Researcher: The target is human lysosomal thioesterase PPT2: SYKPVIVVHGLFDSSYSFRHLLEYINETHPGTVVTVLDLFDGRESLRPLWEQVQGFREAVVPIMAKAPQGVHLICYSQGGLVCRALLSVMDDHNVDSFISLSSPQMGQYGDTDYLKWLFPTSMRSNLYRICYSPWGQEFSICNYWHDPHHDDLYLNASSFLALINGERDHPNATVWRKNFLRVGHLVLIGGPDDGVITPWQSSFFGFYDANETVLEMEEQLVYLRDSFGLKTLLARGAIVRCPMAGISHTAWHSNRTLYETCIEPWLS

The starting binder is an antibody Fv, with heavy (HC) and light (LC) chains: VH: QVQLVQSGAEVKKPGSSVKVSCKASGGTFSNYAISWVRQAPGQGLEYLGYIIPDYGTANYNEKFKGRVTITADKSTSTAYMELSSLRSEDTAVYYCARGSKYFDWTPYYMDVWGQGTMVTVSS VL: DVVMTQSPLSLPVTLGQPASISCRSSQSLVHSDGNTYLYWFQQRPGQSPRRLIYKVSNRDSGVPDRFSGSGSGTDFTLKISRVEAEDVGVYYCMQGTYWPPTFGQGTKLEIK

The predicted pose of the binder on its target:
């Protein structure tokens, strides 16, 4: 039989968004138990990411306990950051495949409709004034905002991303790395036509330097220092990169070709 | 400087398939997108799809979905485009193209082009 | 698919005079990363296309400074300040912001 699959949604999202993904899994892996976690839906997805991590942790514990052979995570958009933090804080997780669907793993530096709705006069060039304040850090969007032109503010103010990336000292960093390294595979999915994740290479742990030139994962300090285990995972053959053009941000979980190419092979 | 050298001209009958090769020399190949574009005689340019050899992913223009297959062989620095169920309107020059030498995951940069391969489909 | 419309389709020009080619897209080409992926290609008779301009206004290496690109949103222009005999050919705009990439119809530049 197939390992259970746990699905974690993204910003302003809910379990209904994954109905097509559920259909694809049922067709190719009949009998698989799939749980789409129904937490922090809609506006609740704006709550601080550490709060979301705690809530999702409580929800996954009984699922993992009933599946001693392991589980798979499919984590979409903002949900991929929740899942990565989850894997770092849980010393007893049994995740085989962590499948990250177009998640801003190295952060976000792009104007979005959600940001304009939330902060109507903001632009990416000035949003650091909001996001790198104590008030701004109470919003999930700001927990992974990563302005390459204000790196000093990012490193000091980020309550989430700088910590889980090991970019700011934390007493638990060594334990978090150890826990994350227990994952069997890290499957990174994203593409240039996403339209929301900026740069889209953030889904592959790439990001802007100060000149807005995208540096690949292997060029990032967090990789080179192996701060949370990326270099170790890559050397182990545990990182799978599956980029695909032509898919908009809301379509990653409803595209059959994407599922068959990038997801299906990892749902053992 | 990278150069893209394509296979020679082909004459094909309707209903058959053609496979065009694109060999890169004088530069890196595998971490760049290799795009395929065609041009019917006297007509404009039409994008077919791309492959990124390092990642093994290919993506196709929906217009050609099911008929085009794009592959790559990293060991020989060669990309291939195969078009099946050929029709007379597939008569065109087929080009491969690569992005700039500085990595940019945007596959459509197309700053270096092959010389083109004429494919003629006639009965 | 994003439709790219060029005008004029045929452009006879006297040597040494300026030329201007317009390209309009059916929707904004501003990507969420803030870049605009609008390209210009030149195809001389019997040759492969050659990229002239990338991301609206950036000239490729080796492209003479008489070529310039401008525009924003949906309206873009390629200008040649002084047309030379070697500029004869077909010019294409292309958008790379949305899948699939799409080309304009081409503008054939000829010397009067």
């Amino acid at each position: 039989s197939y390992k259970p699959v746990i699905v974690v949604h993204g910003l302003f999202d809910s379990s209904y968004s994954f109905r097509h993904l559920l259909e694809y899994i049922n067709e190719t892996h009949p009998g698989t138990v799939v749980t789409v976690l129904d937490l922090f839906d809609g506006r609740e997805s704006l709550r601080p990411l550490w709060e979301q991590v705690q809530g999702f942790r409580e929800a996954v514990v009984p699922i993992m306990a009933k599946a001693p052979q392991g589980v798979h995570l499919i984590c979409y958009s903002q949900g991929g950051l929740v899942c990565r933090a989850l894997l770092s804080v849980m010393d007893d997780h049994n995740v085989d495949s962590f499948i990250s669907l177009s998640s801003p793993q190295m952060g976000q530096y792009g104007d979005t409709d959600y940001l304009k709705w939330l902060f109507p006069t903001s632009m990416r060039s000035n949003l650091y004034r909001i996001c790198y304040s104590p008030w701004g850090q109470e919003f999930s969007i700001c927990n992974y905002w990563h302005d390459p032109h204000h790196d000093d503010l990012y490193l000091n103010a980020s309550s989430f991303l700088a910590l889980i990336n090991g970019e700011r000292d934390h007493p638990n960093a060594t334990v978090w790395r150890k826990n994350f390294l227990r994952v069997g595979h890290l499957v990174l999915i994203g593409g240039p036509d996403d339209g929301v994740i900026t740069p889209w290479q953030s889904s592959f742990f790439g990001f802007y330097d100060a000149n807005e030139t995208v540096l690949e994962m292997e060029e990032q300090l967090v990789y080179l220092r192996d701060s949370f285990g990326l270099k170790t995972l890559l050397a182990r053959g545990a990182i799978v990169r599956c980029p695909m053009a032509g898919i908009s941000h809301t379509a990653w979980h409803s595209n059959r070709t994407l599922y068959e190419t990038c997801i299906e092979p990892w749902l053992s | 400087q990278v150069q893209l050298v394509q296979s020679g001209a082909e004459v094909k009958k309707p209903g058959s398939s053609v496979k065009v090769s694109c060999k890169a020399s004088g530069g890196t190949f595998s971490n760049y997108a290799i795009s395929w574009v065609r041009q019917a005689p006297g007509q404009g340019l039409e994008y077919l799809g791309y492959i990124i050899p390092d990642y093994g992913t290919a993506n196709y223009n929906e217009k050609f979905k099911g008929r085009v297959t794009i592959t790559a062989d990293k060991s020989t620095s060669t990309a291939y485009m195969e078009l099946s169920s050929l029709r007379s309107e597939d008569t065109a020059v087929y080009y491969c193209a690569r992005g700039s030498k500085y990595f940019d995951w945007t596959p459509y940069y197309m700053d270096v082009w092959g010389q083109g391969t004429m494919v003629t489909v006639s009965s | 698919d994003v439709v790219m419309t060029q005008s004029p389709l045929s452009l006879p020009v006297t040597l040494g005079q300026p030329a201007s080619i317009s390209c309009r897209s059916s929707q904004s080409l501003v990507h969420s990363d803030g870049n605009t992926y609008l390209y210009w290609f030149q195809q001389r008779p019997g040759q492969s296309p050659r990229r002239l301009i990338y991301k609206v206004s950036n000239r490729d290496s080796g492209v003479p400074d008489r070529f310039s690109g401008s525009g924003s949103g949906t309206d873009f222009t390629l200008k040649i300040s002084r047309v030379e005999a070697e500029d004869v050919g077909v010019y294409y705009c292309m958008q790379g912001t949305y899948w699939p990439p799409t080309f304009g119809q081409g503008t054939k530049l000829e010397i009067k």

How does it sit on the target?

Modeller: It has no reliably predicted position. All structures and binding changes here are computed predictions, not experimental observations. Numbering runs sequentially along each chain.

Researcher: What about HC aspartate 54 to isoleucine with LC serine 32 to glutamate?

Modeller: Without a settled pose, neither original residue has assignable contacts. The mutant ranks just as poorly and remains unplaced.

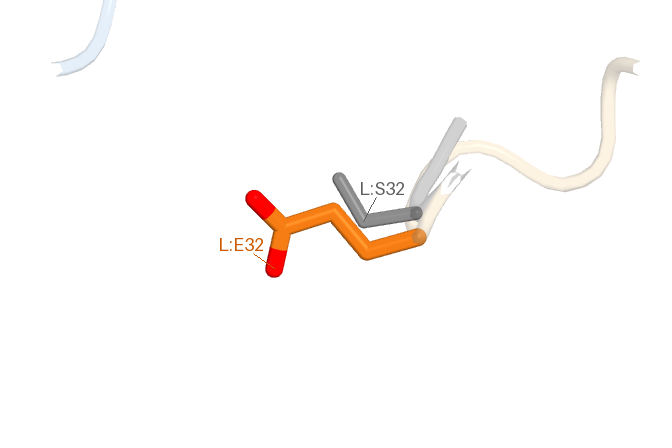
LC serine 32 to glutamate, with the old side chain gray and the new orange; target residues, blue in close-ups, are too distant to appear. The close-ups each come from a single predicted structure, whose polar contacts are dashed; the discussion ignores those that don't recur across predictions.

Researcher: And HC aspartate 54 to isoleucine with HC threonine 57 to isoleucine?

Modeller: Both lie in CDR-H2, without known partners. The ranking stays equally low, and the more hydrophobic loop finds no dependable position.

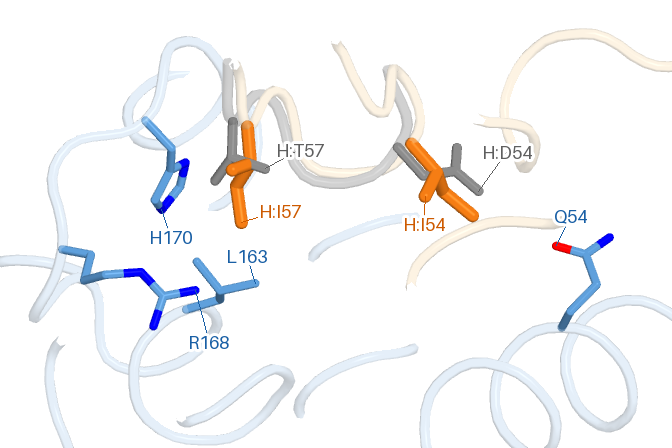
HC threonine 57 and aspartate 54 to isoleucine, with target Gln54, Leu163, Arg168 and His170.

Researcher: Suppose HC asparagine 31 to arginine accompanies HC aspartate 54 to isoleucine.

Modeller: HC Asn31, in CDR-H1, also lacks defined contacts. This mutant is no better by the score, and its placement is still uncertain.

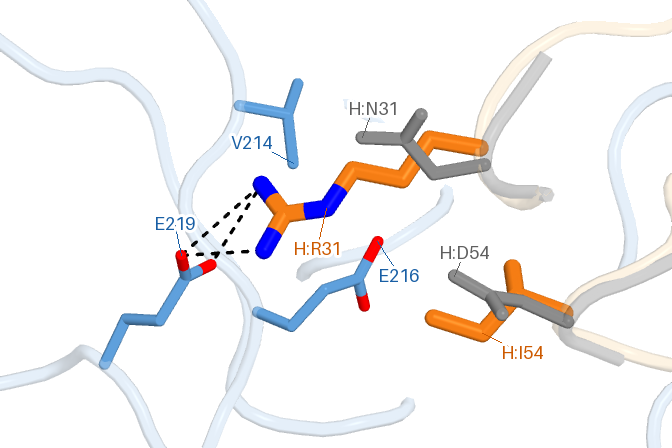
HC asparagine 31 to arginine and aspartate 54 to isoleucine, with target Val214, Glu216 and Glu219.

Researcher: What of LC histidine 31 to leucine and tryptophan 99 to asparagine?

Modeller: These sit in CDR-L1 and CDR-L3, with partners unknown. The mutant ties with the start, again without a trustworthy pose.

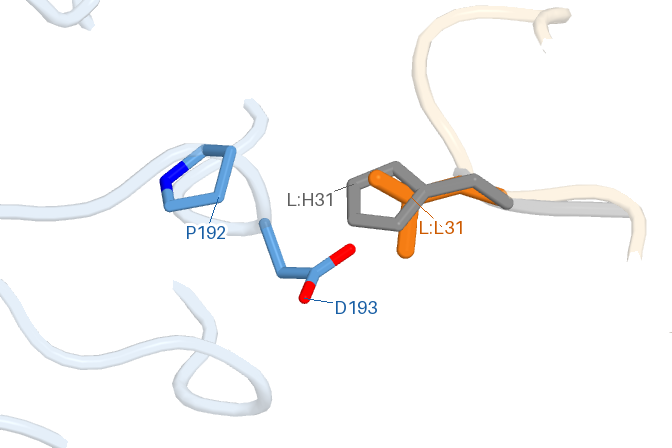
LC histidine 31 to leucine, with target Pro192 and Asp193.

Researcher: How about HC aspartate 54 to isoleucine, glycine 56 to aspartate and threonine 106 to arginine?

Modeller: None of these CDR-H2 and CDR-H3 residues has an established contact. The ranking is unchanged and the pose unresolved, so the start remains the running best.

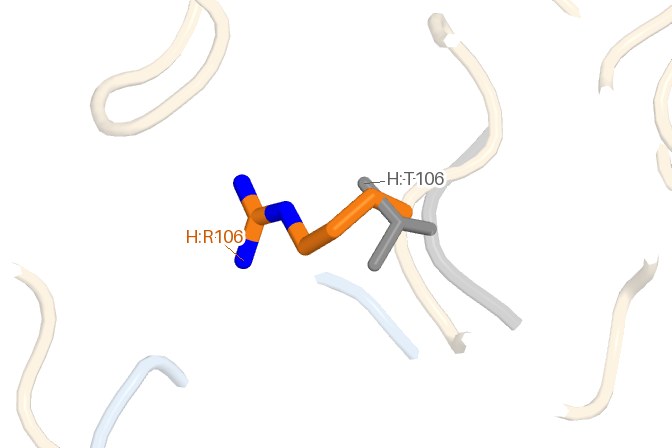
HC threonine 106 to arginine, with no target residue near enough to draw.

Researcher: And HC lysine 101 to arginine, tyrosine 102 to tryptophan and tryptophan 105 to serine?

Modeller: All belong to the unplaced CDR-H3. The modelled interface improves greatly, making this the running best. HC Arg101 forms a salt bridge with target Glu216, HC Trp102 rests against target Pro243, and HC Ser105 grazes target Trp200. A broad indole suits proline's ring, and less bulk at HC 105 may let the loop settle, but the individual contributions are inseparable.

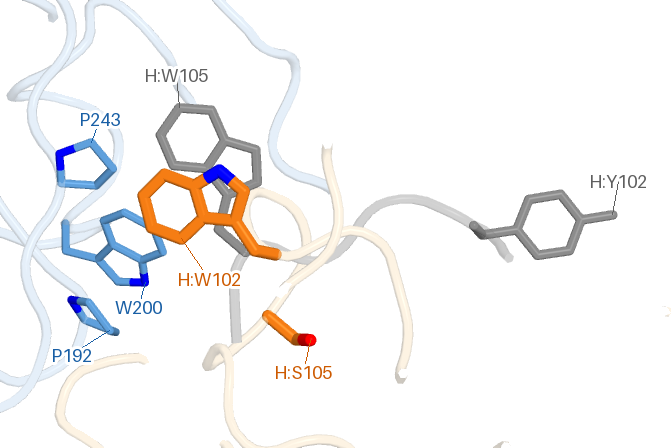
HC tyrosine 102 to tryptophan and tryptophan 105 to serine, with target Pro192, Trp200 and Pro243.

Researcher: From there, take HC alanine 33 to tyrosine, tyrosine 50 to arginine, aspartate 54 to glutamate and arginine 101 to lysine, plus LC histidine 31 to arginine.

Modeller: Beforehand, HC Ala33 and Asp54 make no lasting contact. HC Tyr50 lies against target Ala245 and hydrogen-bonds to its backbone, HC Arg101 pairs with target Glu216, and LC His31 hydrogen-bonds to target Pro192's backbone.

The mutant ranks better and becomes the running best. HC Arg50 and LC Arg31 both form salt bridges with target Asp193, while still reaching target Ala245 and Pro192 respectively. HC Tyr33 brushes the target, HC Glu54 and Lys101 stay free, and HC Ile52 and Thr57 settle against target Pro243. Pairing the aspartate's charge plausibly helps offset losing the bridge to target Glu216 and some packing at target Ala245 and Gly195.

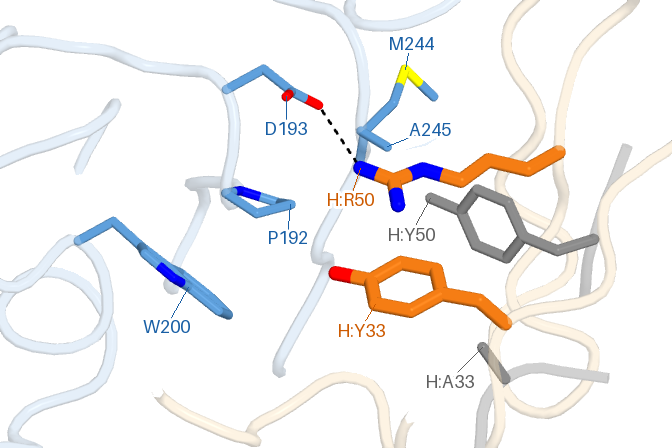
HC tyrosine 50 to arginine and alanine 33 to tyrosine, with target Pro192, Asp193, Trp200, Met244 and Ala245.

Researcher: What about HC isoleucine 52 to methionine with LC tryptophan 99 to lysine?

Modeller: HC Ile52 contacts target Pro243, and LC Trp99 lies against target Asp193 and Gly246. The modelled interface deteriorates sharply, and no reliable pose survives. Flexible chains may fit poorly where a branched residue and a flat ring sat, though either substitution could be responsible.

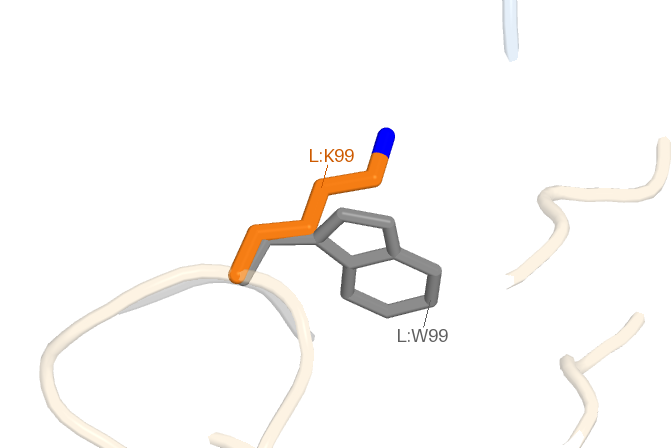
LC tryptophan 99 to lysine, with no target residue within drawing range.

Researcher: And HC arginine 50 to isoleucine and lysine 101 to arginine, with LC serine 32 to tyrosine and aspartate 33 to threonine?

Modeller: HC Arg50 engages target Asp193 and Ala245, while HC Lys101 is unpaired. LC Ser32 touches target Gly110 and hydrogen-bonds with target Asp111 and Thr198; LC Asp33's backbone bonds to target Arg124.

This combination is expected to enhance affinity and is carried forward. LC Tyr32 lies across target Gly195 and Thr198 and hydrogen-bonds to target Ile197's backbone. HC Arg101 regains target Glu216, while HC Ile50 and LC Thr33 only skim the surface. Elsewhere, HC Tyr33, Ser105 and Pro107 engage target Ala245, Trp200 and Pro192 respectively. The tyrosine's coverage and the restored bridge may together outweigh the lost contacts.

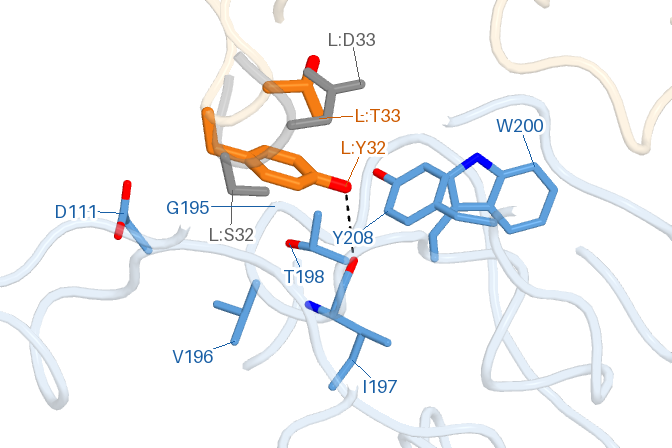
LC serine 32 to tyrosine and aspartate 33 to threonine, with target residues including Asp111, Gly195, Ile197 and Thr198.

Researcher: Consider HC asparagine 31 to threonine, isoleucine 50 to phenylalanine and arginine 101 to lysine.

Modeller: HC Asn31 has no steady partner, HC Ile50 lightly meets target Ala245, and HC Arg101 pairs with target Glu216. The mutant is far inferior by the score and loses its defined pose. Phenylalanine might crowd this remodelled interface, but tyrosine fitted there earlier, so ring size alone is no explanation.

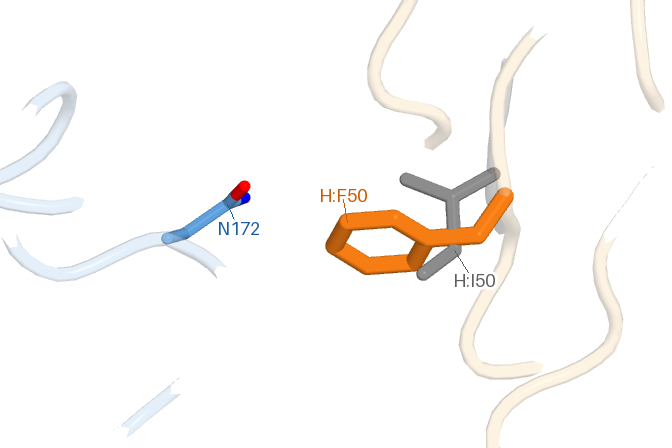
HC isoleucine 50 to phenylalanine, with target Asn172.

Researcher: What if HC asparagine 31 to threonine and arginine 101 to lysine come with HC isoleucine 52 to leucine?

Modeller: The first two start as before, and HC Ile52 rests on target Pro243. The modelled interaction gets weaker. HC Leu52 keeps that contact, but HC Thr31 and Lys101 have no partners, and HC Ser105 loses its hydrogen bonds to target Trp200 and Gln201. Leucine's different branching may shift the fit, though its effect is not isolated.

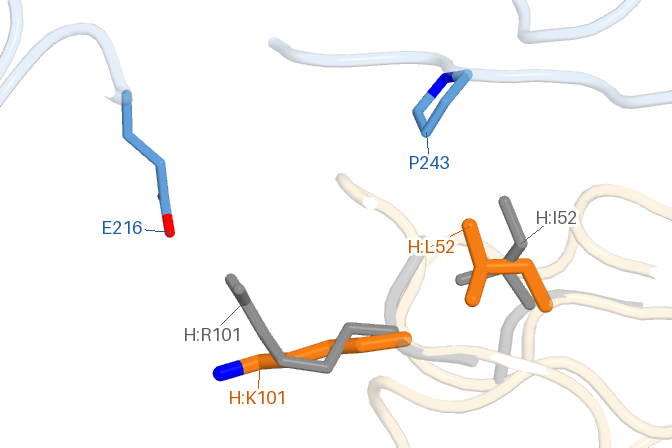
HC isoleucine 52 to leucine and arginine 101 to lysine, with target Glu216 and Pro243.

Researcher: How about HC glycine 27 to tyrosine, asparagine 31 to threonine and glycine 56 to serine?

Modeller: Only HC Gly56 reaches the target, faintly, at Thr261. The mutant ranks about the same, so the running best stands. HC Ser56 keeps that glancing contact and the others remain unengaged, which suggests peripheral positions.

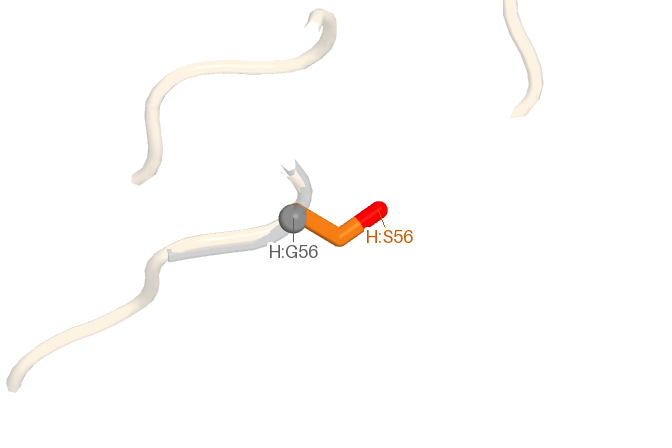
HC glycine 56 to serine, with no target residue close enough to show.

Researcher: And HC asparagine 31 to threonine, arginine 101 to lysine and threonine 106 to glutamate?

Modeller: Of these, only HC Arg101 has a steady partner, target Glu216. Predicted affinity is essentially unchanged, and the running best stays. None of the new residues holds the target, and HC Ser105 loses its bond to target Gln201. The salt bridge therefore looks dispensable. That casts suspicion on HC Phe50 and Leu52 in the earlier mutants, unless HC Glu106 somehow compensates here.

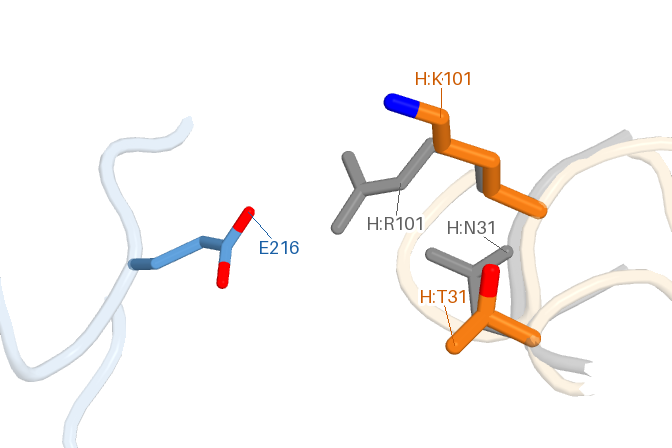
HC arginine 101 to lysine and asparagine 31 to threonine, with target Glu216.

Researcher: What about HC threonine 57 to valine and tryptophan 102 to leucine?

Modeller: HC Thr57 hydrogen-bonds to target Pro243's backbone and touches target Pro243, Met244 and Thr261. HC Trp102 spans target Trp200, Phe204, Arg241 and Pro243. The pair is expected to reduce affinity. HC Val57 still packs but lacks the bonding hydroxyl, and HC Leu102 retains only target Pro243. Neighbouring contacts reshuffle, with gains and losses. The missing bond, the smaller surface or both are the likely cause.

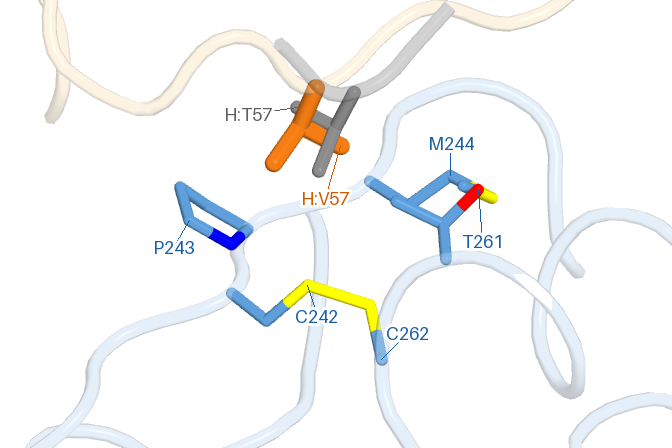
HC threonine 57 to valine, with target Cys242, Pro243, Met244, Thr261 and Cys262.

Researcher: Which design is best overall?

Modeller: The mutant that introduces LC Tyr32, which ranks far better than the start and has a confidently predicted interface. It carries HC Tyr33, Ile50, Glu54, Arg101, Trp102 and Ser105, with LC Arg31, Tyr32 and Thr33: VH: QVQLVQSGAEVKKPGSSVKVSCKASGGTFSNYYISWVRQAPGQGLEYLGIIIPEYGTANYNEKFKGRVTITADKSTSTAYMELSSLRSEDTAVYYCARGSRWFDSTPYYMDVWGQGTMVTVSS VL: DVVMTQSPLSLPVTLGQPASISCRSSQSLVRYTGNTYLYWFQQRPGQSPRRLIYKVSNRDSGVPDRFSGSGSGTDFTLKISRVEAEDVGVYYCMQGTYWPPTFGQGTKLEIK

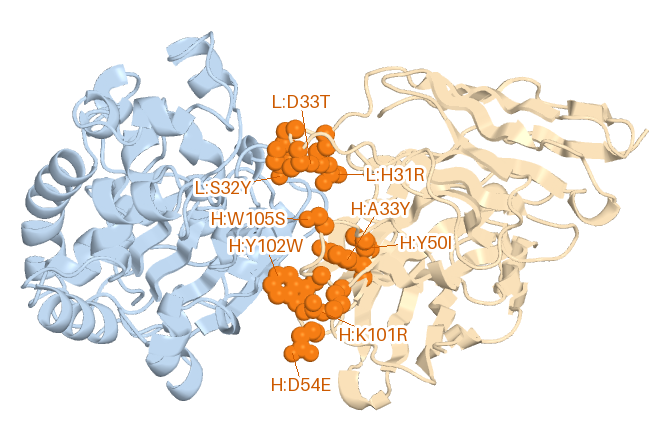
The final complex, with the target pale blue, the binder pale orange and side chains differing from the start as orange spheres.

Researcher: So what does this target want from a binder?

Modeller: The predictions favor close packing around target Pro243, from a large aromatic at HC 102, isoleucine at HC 52, tyrosine at HC 55 and a hydroxyl-bearing threonine at HC 57. HC Phe103 covers target Val214 to Glu216, while small, polar HC Ser105 bonds to target Trp200 and Gln201. Target Asp193 takes a positive charge from LC Arg31 and a hydrogen bond from HC Tyr108. Aromatics at LC 32 and 99 cover target Gly195 and Gly246. Arginine at HC 101 reaches target Glu216 but seems optional.

Because substitutions come in groups, the cautions are inferences: avoid reshaping HC Ile52, putting lysine at LC 99 or phenylalanine at HC 50, and shrinking HC Trp102 while removing the hydroxyl at HC 57.